The starting design is a 66-residue minibinder against a bacterial DUF6036 domain-containing protein. The structures and binding effects described here all come from computation, not measurement.

Target sequence: MLTSPDFRDLLKIFKKHSIRYLVVGGYAVMKYSEPRFTKDLDVLIATDQENANGVYSALKEFGAPLENLTAEDFAHKGYFYQMGRPPLRVDIMMSIPGVDFDEVWQNREVVILDDLQIFFISRADLIRAKEASGRPQDKIDAENLKKAGQLD

Starting design: EVEITEDMTEEEIEKILEKLFEKYKKAYPNTDIAVQNLLDVVSNLLPGYTYVLIIKKGKLRFRLFR

The predicted pose of the binder on its target:
């Protein structure tokens, strides 16, 4: 559950800039399976130039540190941006293993929280990404996600 | 094994993170997985810090704000 006001403020700004993004990582796992502690908001973005420009402008409006960065830095798959500004930590990912943004965007889940539409990676695509990762925790997450989906 | 202390400069921290990234690139099957492991570790190494970490063109860039 995305209860932090700072995370919601960022996602409201993303909506203002019409950004195509998907919540992934711990908050996405928590949506589809059991609660767990997570400190970071993990976001996968589309990397077309228009979306990259929007992401840069949104981060600037939010007050995120952007020294020596340009909008172009958000247009390249395989680039990553992480910021810490306590208590906030945000990962902006231009790619993750095993999935392509345009494919997973089509399958996105929408959650409405206080009139804000929040876009999440689907359960099936989250499982695919976790299995492609090969990390022990990601394998555990994939198993839990599958098990929870079978009980639906 | 890796510790970040309050007296370290931005450049010292960046060197430590660069070494971790190179270690992870050798340990994991591809760079995206290495980065995901690095991002998790950096979050735990820098509690209470204001910072930016950028991975681009297979290279790490780090900025510390005090």
């Amino acid at each position: 559950m995305l209860t932090s006001p700072d995370f919601r403020d960022l996602l409201k700004i993303f909506k203002k800039h019409s950004i195509r993004y998907l919540v992934v990582g711990g908050y996405a796992v928590m949506k589809y399976s059991e609660p767990r502690f997570t400190k970071d908001l993990d976001v996968l973005i589309a990397t077309d130039q228009e979306n990259a420009n929007g992401v840069y402008s949104a981060l600037k409006e939010f007050g995120a540190p952007l020294e020596n960065l340009t909008a172009e830095d958000f247009a390249h798959k395989g680039y990553f941006y992480q910021m810490g500004r306590p208590p906030l930590r945000v990962d902006i990912m231009m790619s993750i293993p095993g999935v392509d943004f345009d494919e997973v965007w089509q399958n996105r889940e929408v959650v409405i929280l206080d009139d804000l539409q929040i876009f999440f990676i689907s359960r099936a695509d989250l499982i695919r990404a976790k299995e492609a990762s090969g990390r022990p925790q990601d394998k555990i997450d994939a198993e839990n996600l599958k098990k929870a989906g079978q009980l639906d | 094994e890796v510790e970040i202390t309050e007296d370290m400069t931005e450049e010292e921290i960046e060197k430590i993170l660069e070494k971790l990234f190179e270690k992870y690139k050798k340990a994991y099957p591809n760079t995206d997985i290495a980065v995901q492991n690095l991002l998790d570790v950096v979050s735990n190494l820098l509690p209470g810090y204001t910072y930016v970490l950028i991975i681009k063109k297979g290279k790490l860039r780090f900025r510390l704000f005090r």

The binder's first strand pairs, backbone to backbone, with the target strand running from Phe80 to Gly84. Its second helix lies across target Phe80 and Gln82 and reaches Pro97 and Arg135. Each design is compared with the reference, the best design so far, and every change is made in the binder.

## Design 1: position 36

Gln36, in the second helix, rests against target Pro97. What follows from changing glutamine 36 to methionine?

The change is predicted to improve binding, and this design becomes the reference. Methionine keeps the Pro97 contact and adds a hydrogen bond to target Arg135 involving backbone. A flexible, nonpolar side chain probably suits the proline ring better than an amide does.

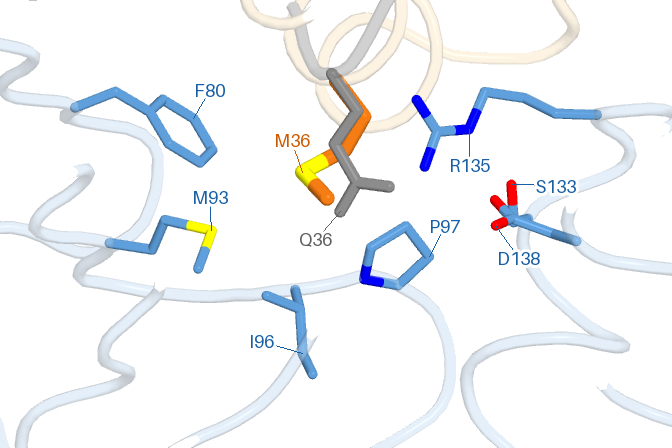
Glutamine 36 (gray) to methionine (orange), with target residues in blue, including Ile96, Pro97 and Arg135. Throughout, dashed lines are the polar contacts of just the one model drawn; a bond that most other predictions lack is treated as absent in the text.

## Design 2: position 55

Ile55, in the first strand, pairs with the backbone of target Phe80 and leans on that residue. How does changing isoleucine 55 to threonine play out?

The predicted effect is negative. Backbone pairing survives, but the packing against Phe80 goes, despite contacts gained elsewhere. Smaller, polar threonine probably covers the aromatic ring less well.

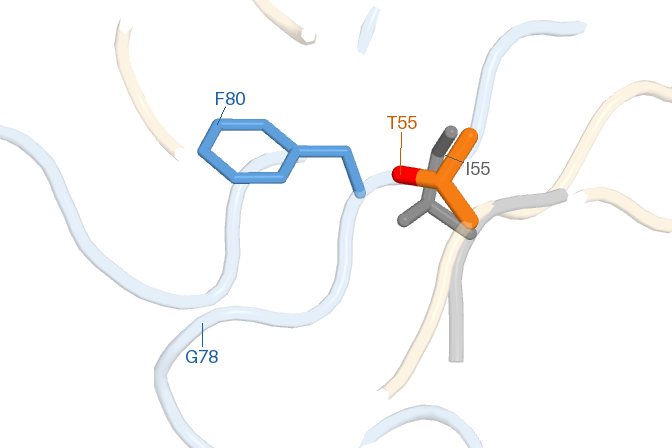
Isoleucine 55 to threonine, beside target Gly78 and Phe80.

## Design 3: position 32

Helix residue Asp32 only grazes target Gly78, Phe80 and Ser95. What comes of changing aspartate 32 to serine?

Predicted binding is essentially unchanged, and the reference stays. Serine merely brushes target Phe80 and Pro97, so little seems to depend on the charge here.

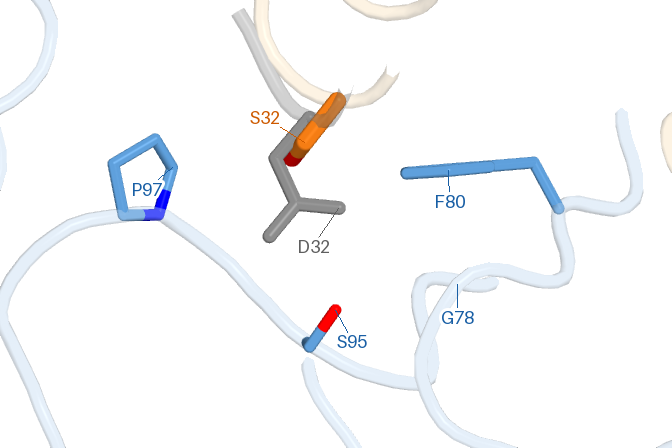
Aspartate 32 to serine, near target Gly78, Phe80, Ser95 and Pro97.

## Design 4: positions 47 and 63

Loop residue Pro47 lightly contacts target Arg89, as Arg63 in the second strand does target Glu67. What if the design changes proline 47 to alanine and arginine 63 to glutamate?

Together they are predicted to destabilize the complex greatly. Alanine still skims Arg89, while glutamate puts a negative charge near Glu67. Repulsion and a looser loop are both plausible causes, and neither change is tested alone.

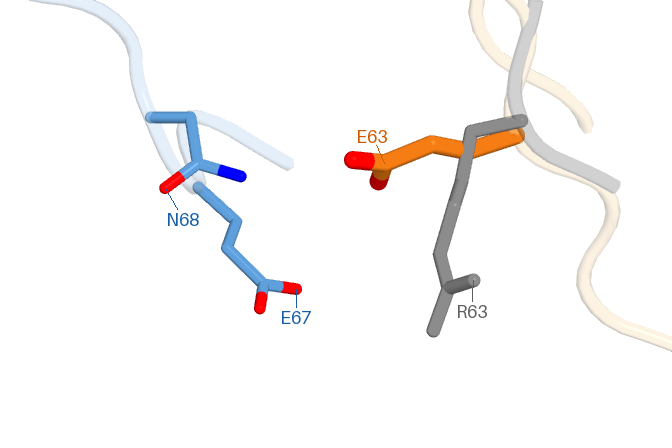
Arginine 63 to glutamate, with target Glu67 and Asn68.

## Design 5: position 53

Leu53, in the first strand, pairs with the backbone of target Gln82. What does changing leucine 53 to arginine do?

It is predicted to impair binding severely. The binder can no longer be placed reliably, so its new contacts are unknown. A long, charged side chain may fit poorly in the middle of the paired strand.

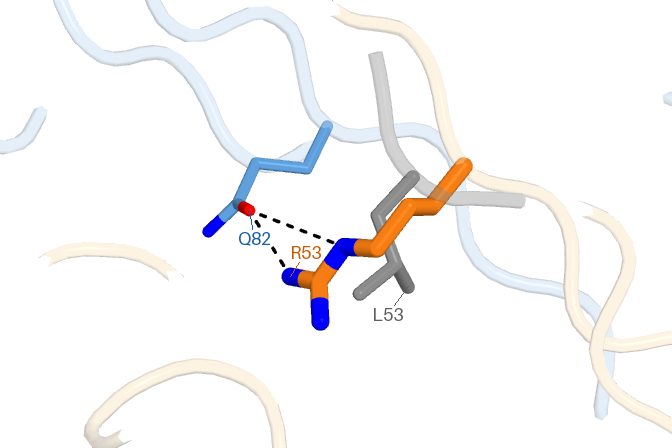
Leucine 53 to arginine, next to target Gln82.

## Design 6: position 55

Ile55 meets target Phe80 through both backbone and side chain. How does the design fare on changing isoleucine 55 to leucine?

The change is predicted to destabilize the complex. Leucine keeps both interactions and binder Asp32 and Leu53 gain contacts, but binder Ser43 loses its hydrogen bond to target Asp40, and binder Lys57 leaves target Tyr79. With the threonine result, this suggests a need for both nonpolar bulk and isoleucine's strand-favoring branch near the backbone.

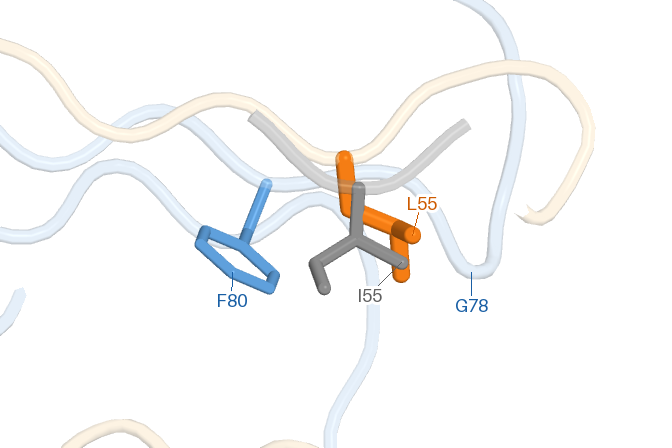
Isoleucine 55 to leucine, beside target Gly78 and Phe80.

## Design 7: position 37

Asn37, on the second helix, lies against target Arg135. What happens on changing asparagine 37 to lysine?

The predicted effect is strongly negative. Lysine hardly reaches Arg135, probably because the positive charges repel each other, whereas neutral asparagine can sit close.

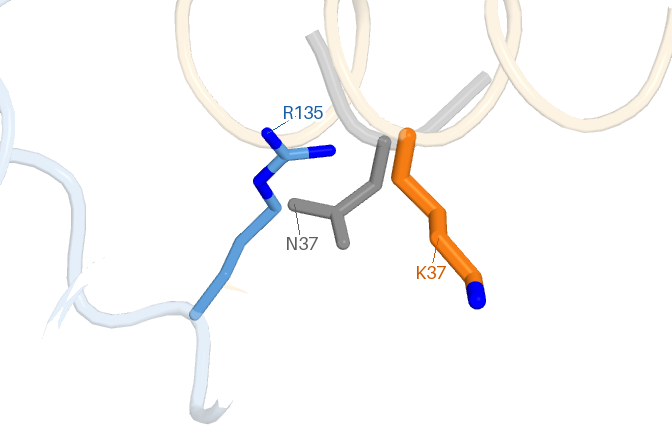
Asparagine 37 to lysine, facing target Arg135.

## Design 8: position 56

Strand residue Lys56 forms a salt bridge with target Asp73 and lies along target Tyr79. What is the result of changing lysine 56 to glutamate?

This is predicted to impair binding. The Tyr79 contact remains, but attraction to Asp73 gives way to neighboring negative charges, the likely source of the penalty.

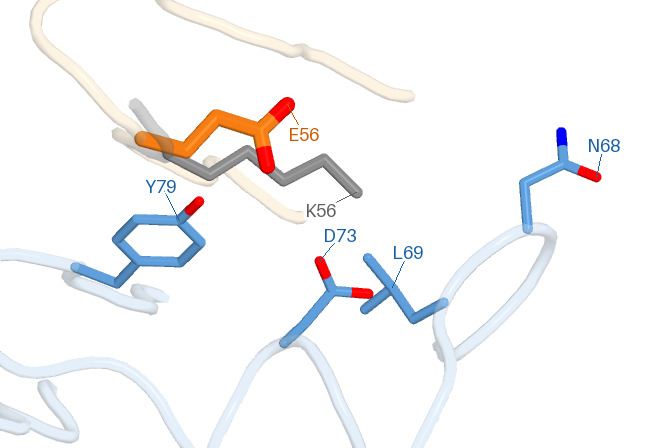
Lysine 56 to glutamate, with target Asp73 and Tyr79.

## Design 9: position 33

In the reference, helix residue Ile33 touches target Pro97 and Ser133. Where does changing isoleucine 33 to valine lead?

The predicted effect is positive, making this the new reference. Valine keeps those partners and adds target Arg135, which binder Tyr28 now meets too. The shorter side chain may let the helix settle closer, although binder Asp40 also ends up near the like-charged target Asp40.

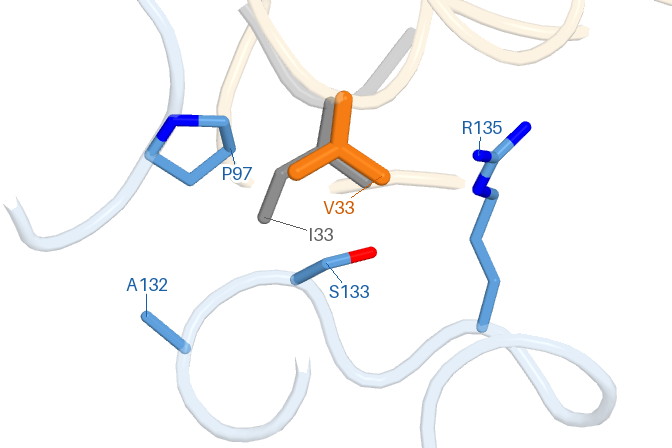
Isoleucine 33 to valine, among target Pro97, Ser133 and Arg135.

## Design 10: position 35

Val35, in the second helix, sits against target Phe80. Does changing valine 35 to threonine matter?

The predicted effect is neutral, so the change is not kept. Threonine still meets Phe80, probably because it resembles valine in shape. Binder Pro47 loses a backbone hydrogen bond to target Arg89 at no evident cost.

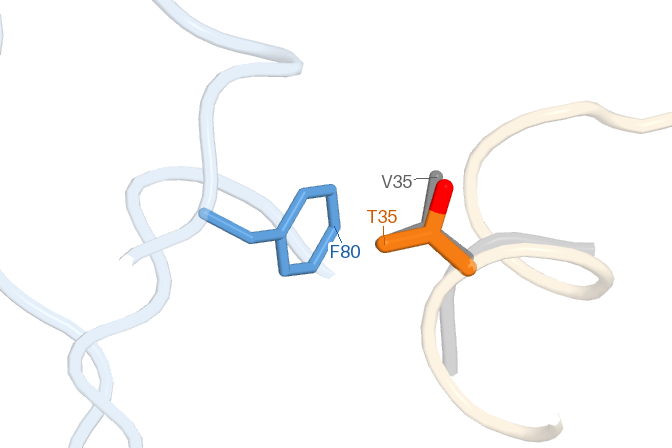
Valine 35 to threonine, against target Phe80.

## Design 11: positions 35 and 53

Val35 contacts target Phe80, and Leu53 pairs with target Gln82. What about changing valine 35 to tyrosine and leucine 53 to phenylalanine?

The pair is predicted to impair binding greatly. Both contacts persist, and phenylalanine also presses against Gln82, but hydrogen bonds involving backbone vanish between binder Met36 and target Arg135, and between binder Leu46 and Pro47 and target Arg89. The larger rings may crowd the interface, though their separate effects are unknown.

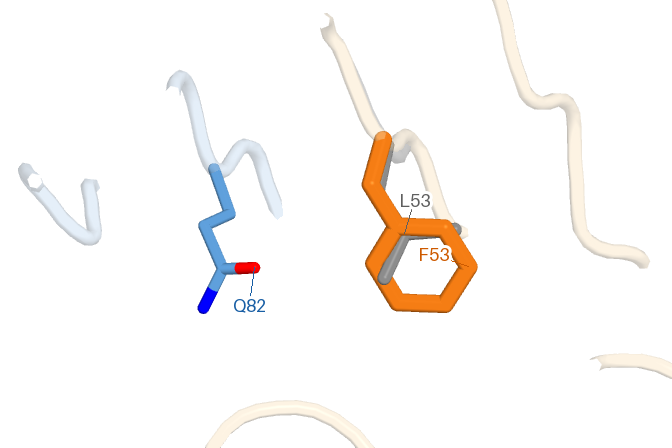
Leucine 53 to phenylalanine, next to target Gln82.

## Design 12: position 39

Helix residue Leu39 nestles against target Phe80 and Gln82, with a backbone hydrogen bond to the latter. What follows from changing leucine 39 to glycine?

A large destabilization of the complex is predicted. Glycine only grazes target Gln82 and Arg89. Contacts shift elsewhere: binder Val33 leaves target Pro97 and Ser133, while binder Asp40 gains a salt bridge with Arg89. Glycine probably both leaves a cavity and loosens the helix.

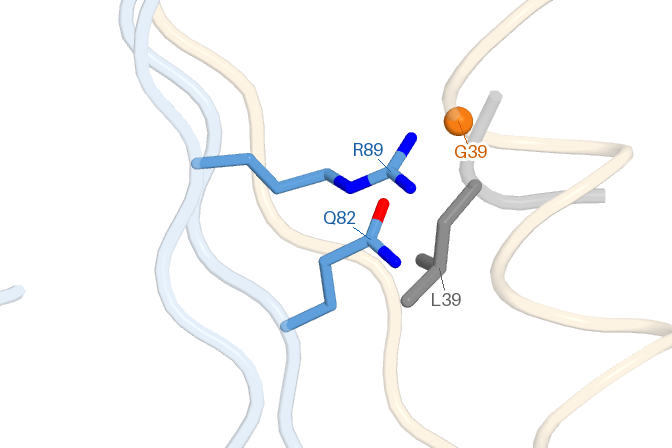
Leucine 39 to glycine near target Gln82 and Arg89, with the old binder superimposed on the new pose.

## Design 13: position 40

The binder's Asp40 forms a salt bridge with target Arg135 but lies near the target's own Asp40. What does changing aspartate 40 to glutamate bring?

No real difference in binding is predicted, and the reference stands. Glutamate keeps the salt bridge and avoids the nearby like charge, yet that relief brings no clear gain. Either acid seems to serve.

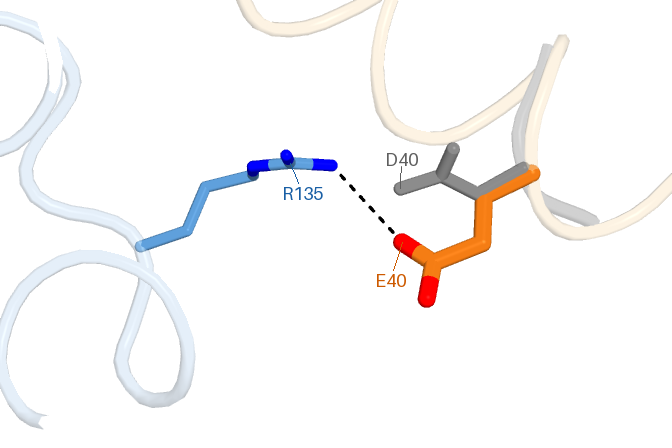
Aspartate 40 to glutamate, facing target Arg135.

## Design 14: positions 35 and 65

Val35 touches target Phe80, and Phe65, near the binder's end, rests on target Pro65. How does changing valine 35 to alanine and phenylalanine 65 to tyrosine turn out?

The combination is predicted to stabilize the complex and becomes the reference. Both positions keep their partners. Binder Met36 gains contact with target Ile96, while binder Asp40 nears the like-charged target Asp91. Alanine may favor the helix or let it sit closer, but the gain cannot be assigned to either change alone.

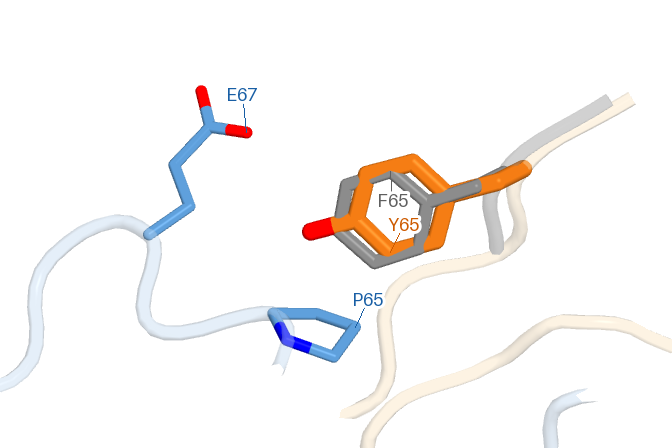
Phenylalanine 65 to tyrosine, with target Pro65 and Glu67.

## Design 15: position 61

Arg61, in the second strand, makes glancing contact with target Glu67 and Asn68. What comes of changing arginine 61 to glutamine?

Predicted binding stays about level, and the change is not carried forward. Glutamine finds no lasting partner on the target, which suggests that this position contributes little.

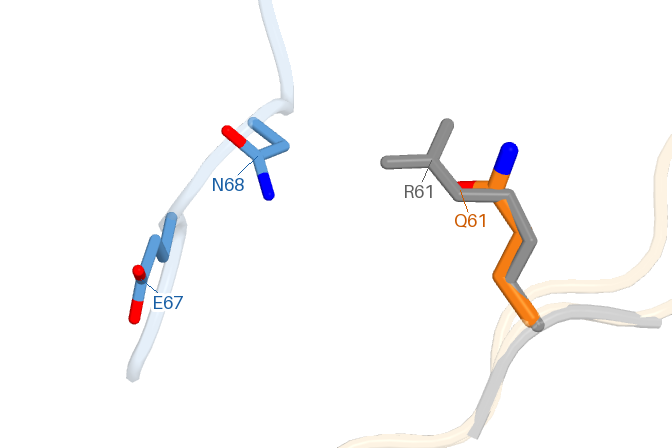
Arginine 61 to glutamine, near target Glu67 and Asn68.

## Design 16: position 57

Loop residue Lys57 lies against target Tyr79. What happens on changing lysine 57 to aspartate?

The predicted effect is negligible, and the reference is retained. Aspartate keeps the contact and adds a hydrogen bond to Tyr79, which may do little more than replace a bond to water.

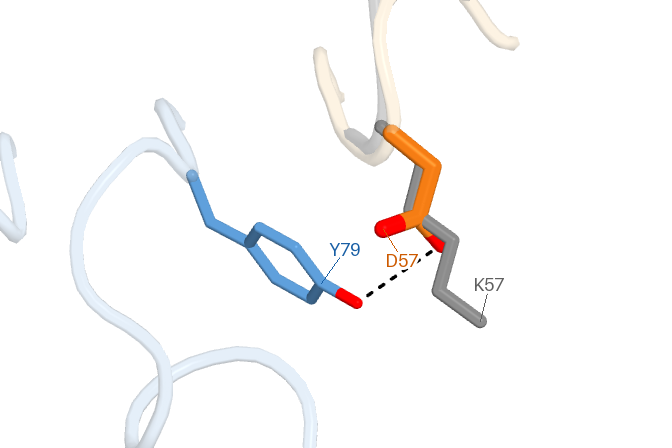
Lysine 57 to aspartate, beside target Tyr79.

## The final design and what the target favors

Design 14 is the best overall, with a confidently modelled interface and predicted binding far better than at the start. It carries glutamine 36 to methionine, isoleucine 33 to valine, valine 35 to alanine and phenylalanine 65 to tyrosine.

Final sequence: EVEITEDMTEEEIEKILEKLFEKYKKAYPNTDVAAMNLLDVVSNLLPGYTYVLIIKKGKLRFRLYR

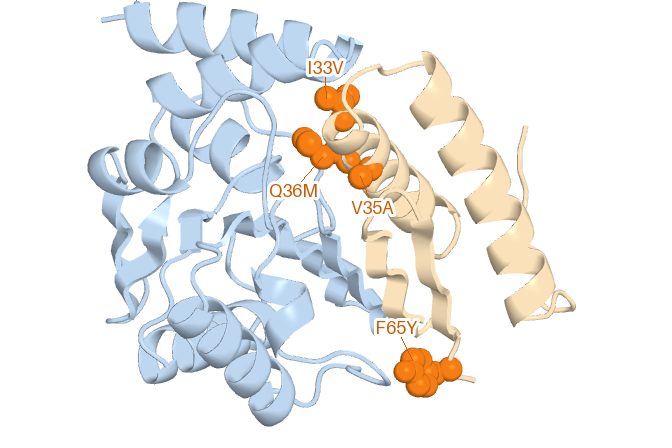
The final complex, with the target pale blue, the binder pale orange and the side chains that differ from the start as orange spheres.

The predictions favor a binder strand paired with target Phe80 to Gly84 through positions 51, 53 and 55, with leucine at 53, isoleucine at 55 and lysine at 56 facing target Asp73. On the binder's helix, they favor Leu39 against target Phe80 and Gln82, and nonpolar Val33 and Met36 against target Pro97 and Arg135. That arginine also suits neutral asparagine at binder position 37 and either acid at 40. Small side chains work at binder position 35, an aromatic ring at 65 covers target Pro65, and binder positions 32, 57 and 61 tolerate the changes tried.

In the binder, the predictions argue against lysine at 37, glycine at 39, arginine at 53, threonine or leucine at 55, and glutamate at 56. They also disfavor tyrosine at 35 combined with phenylalanine at 53, and alanine at 47 combined with glutamate at 63.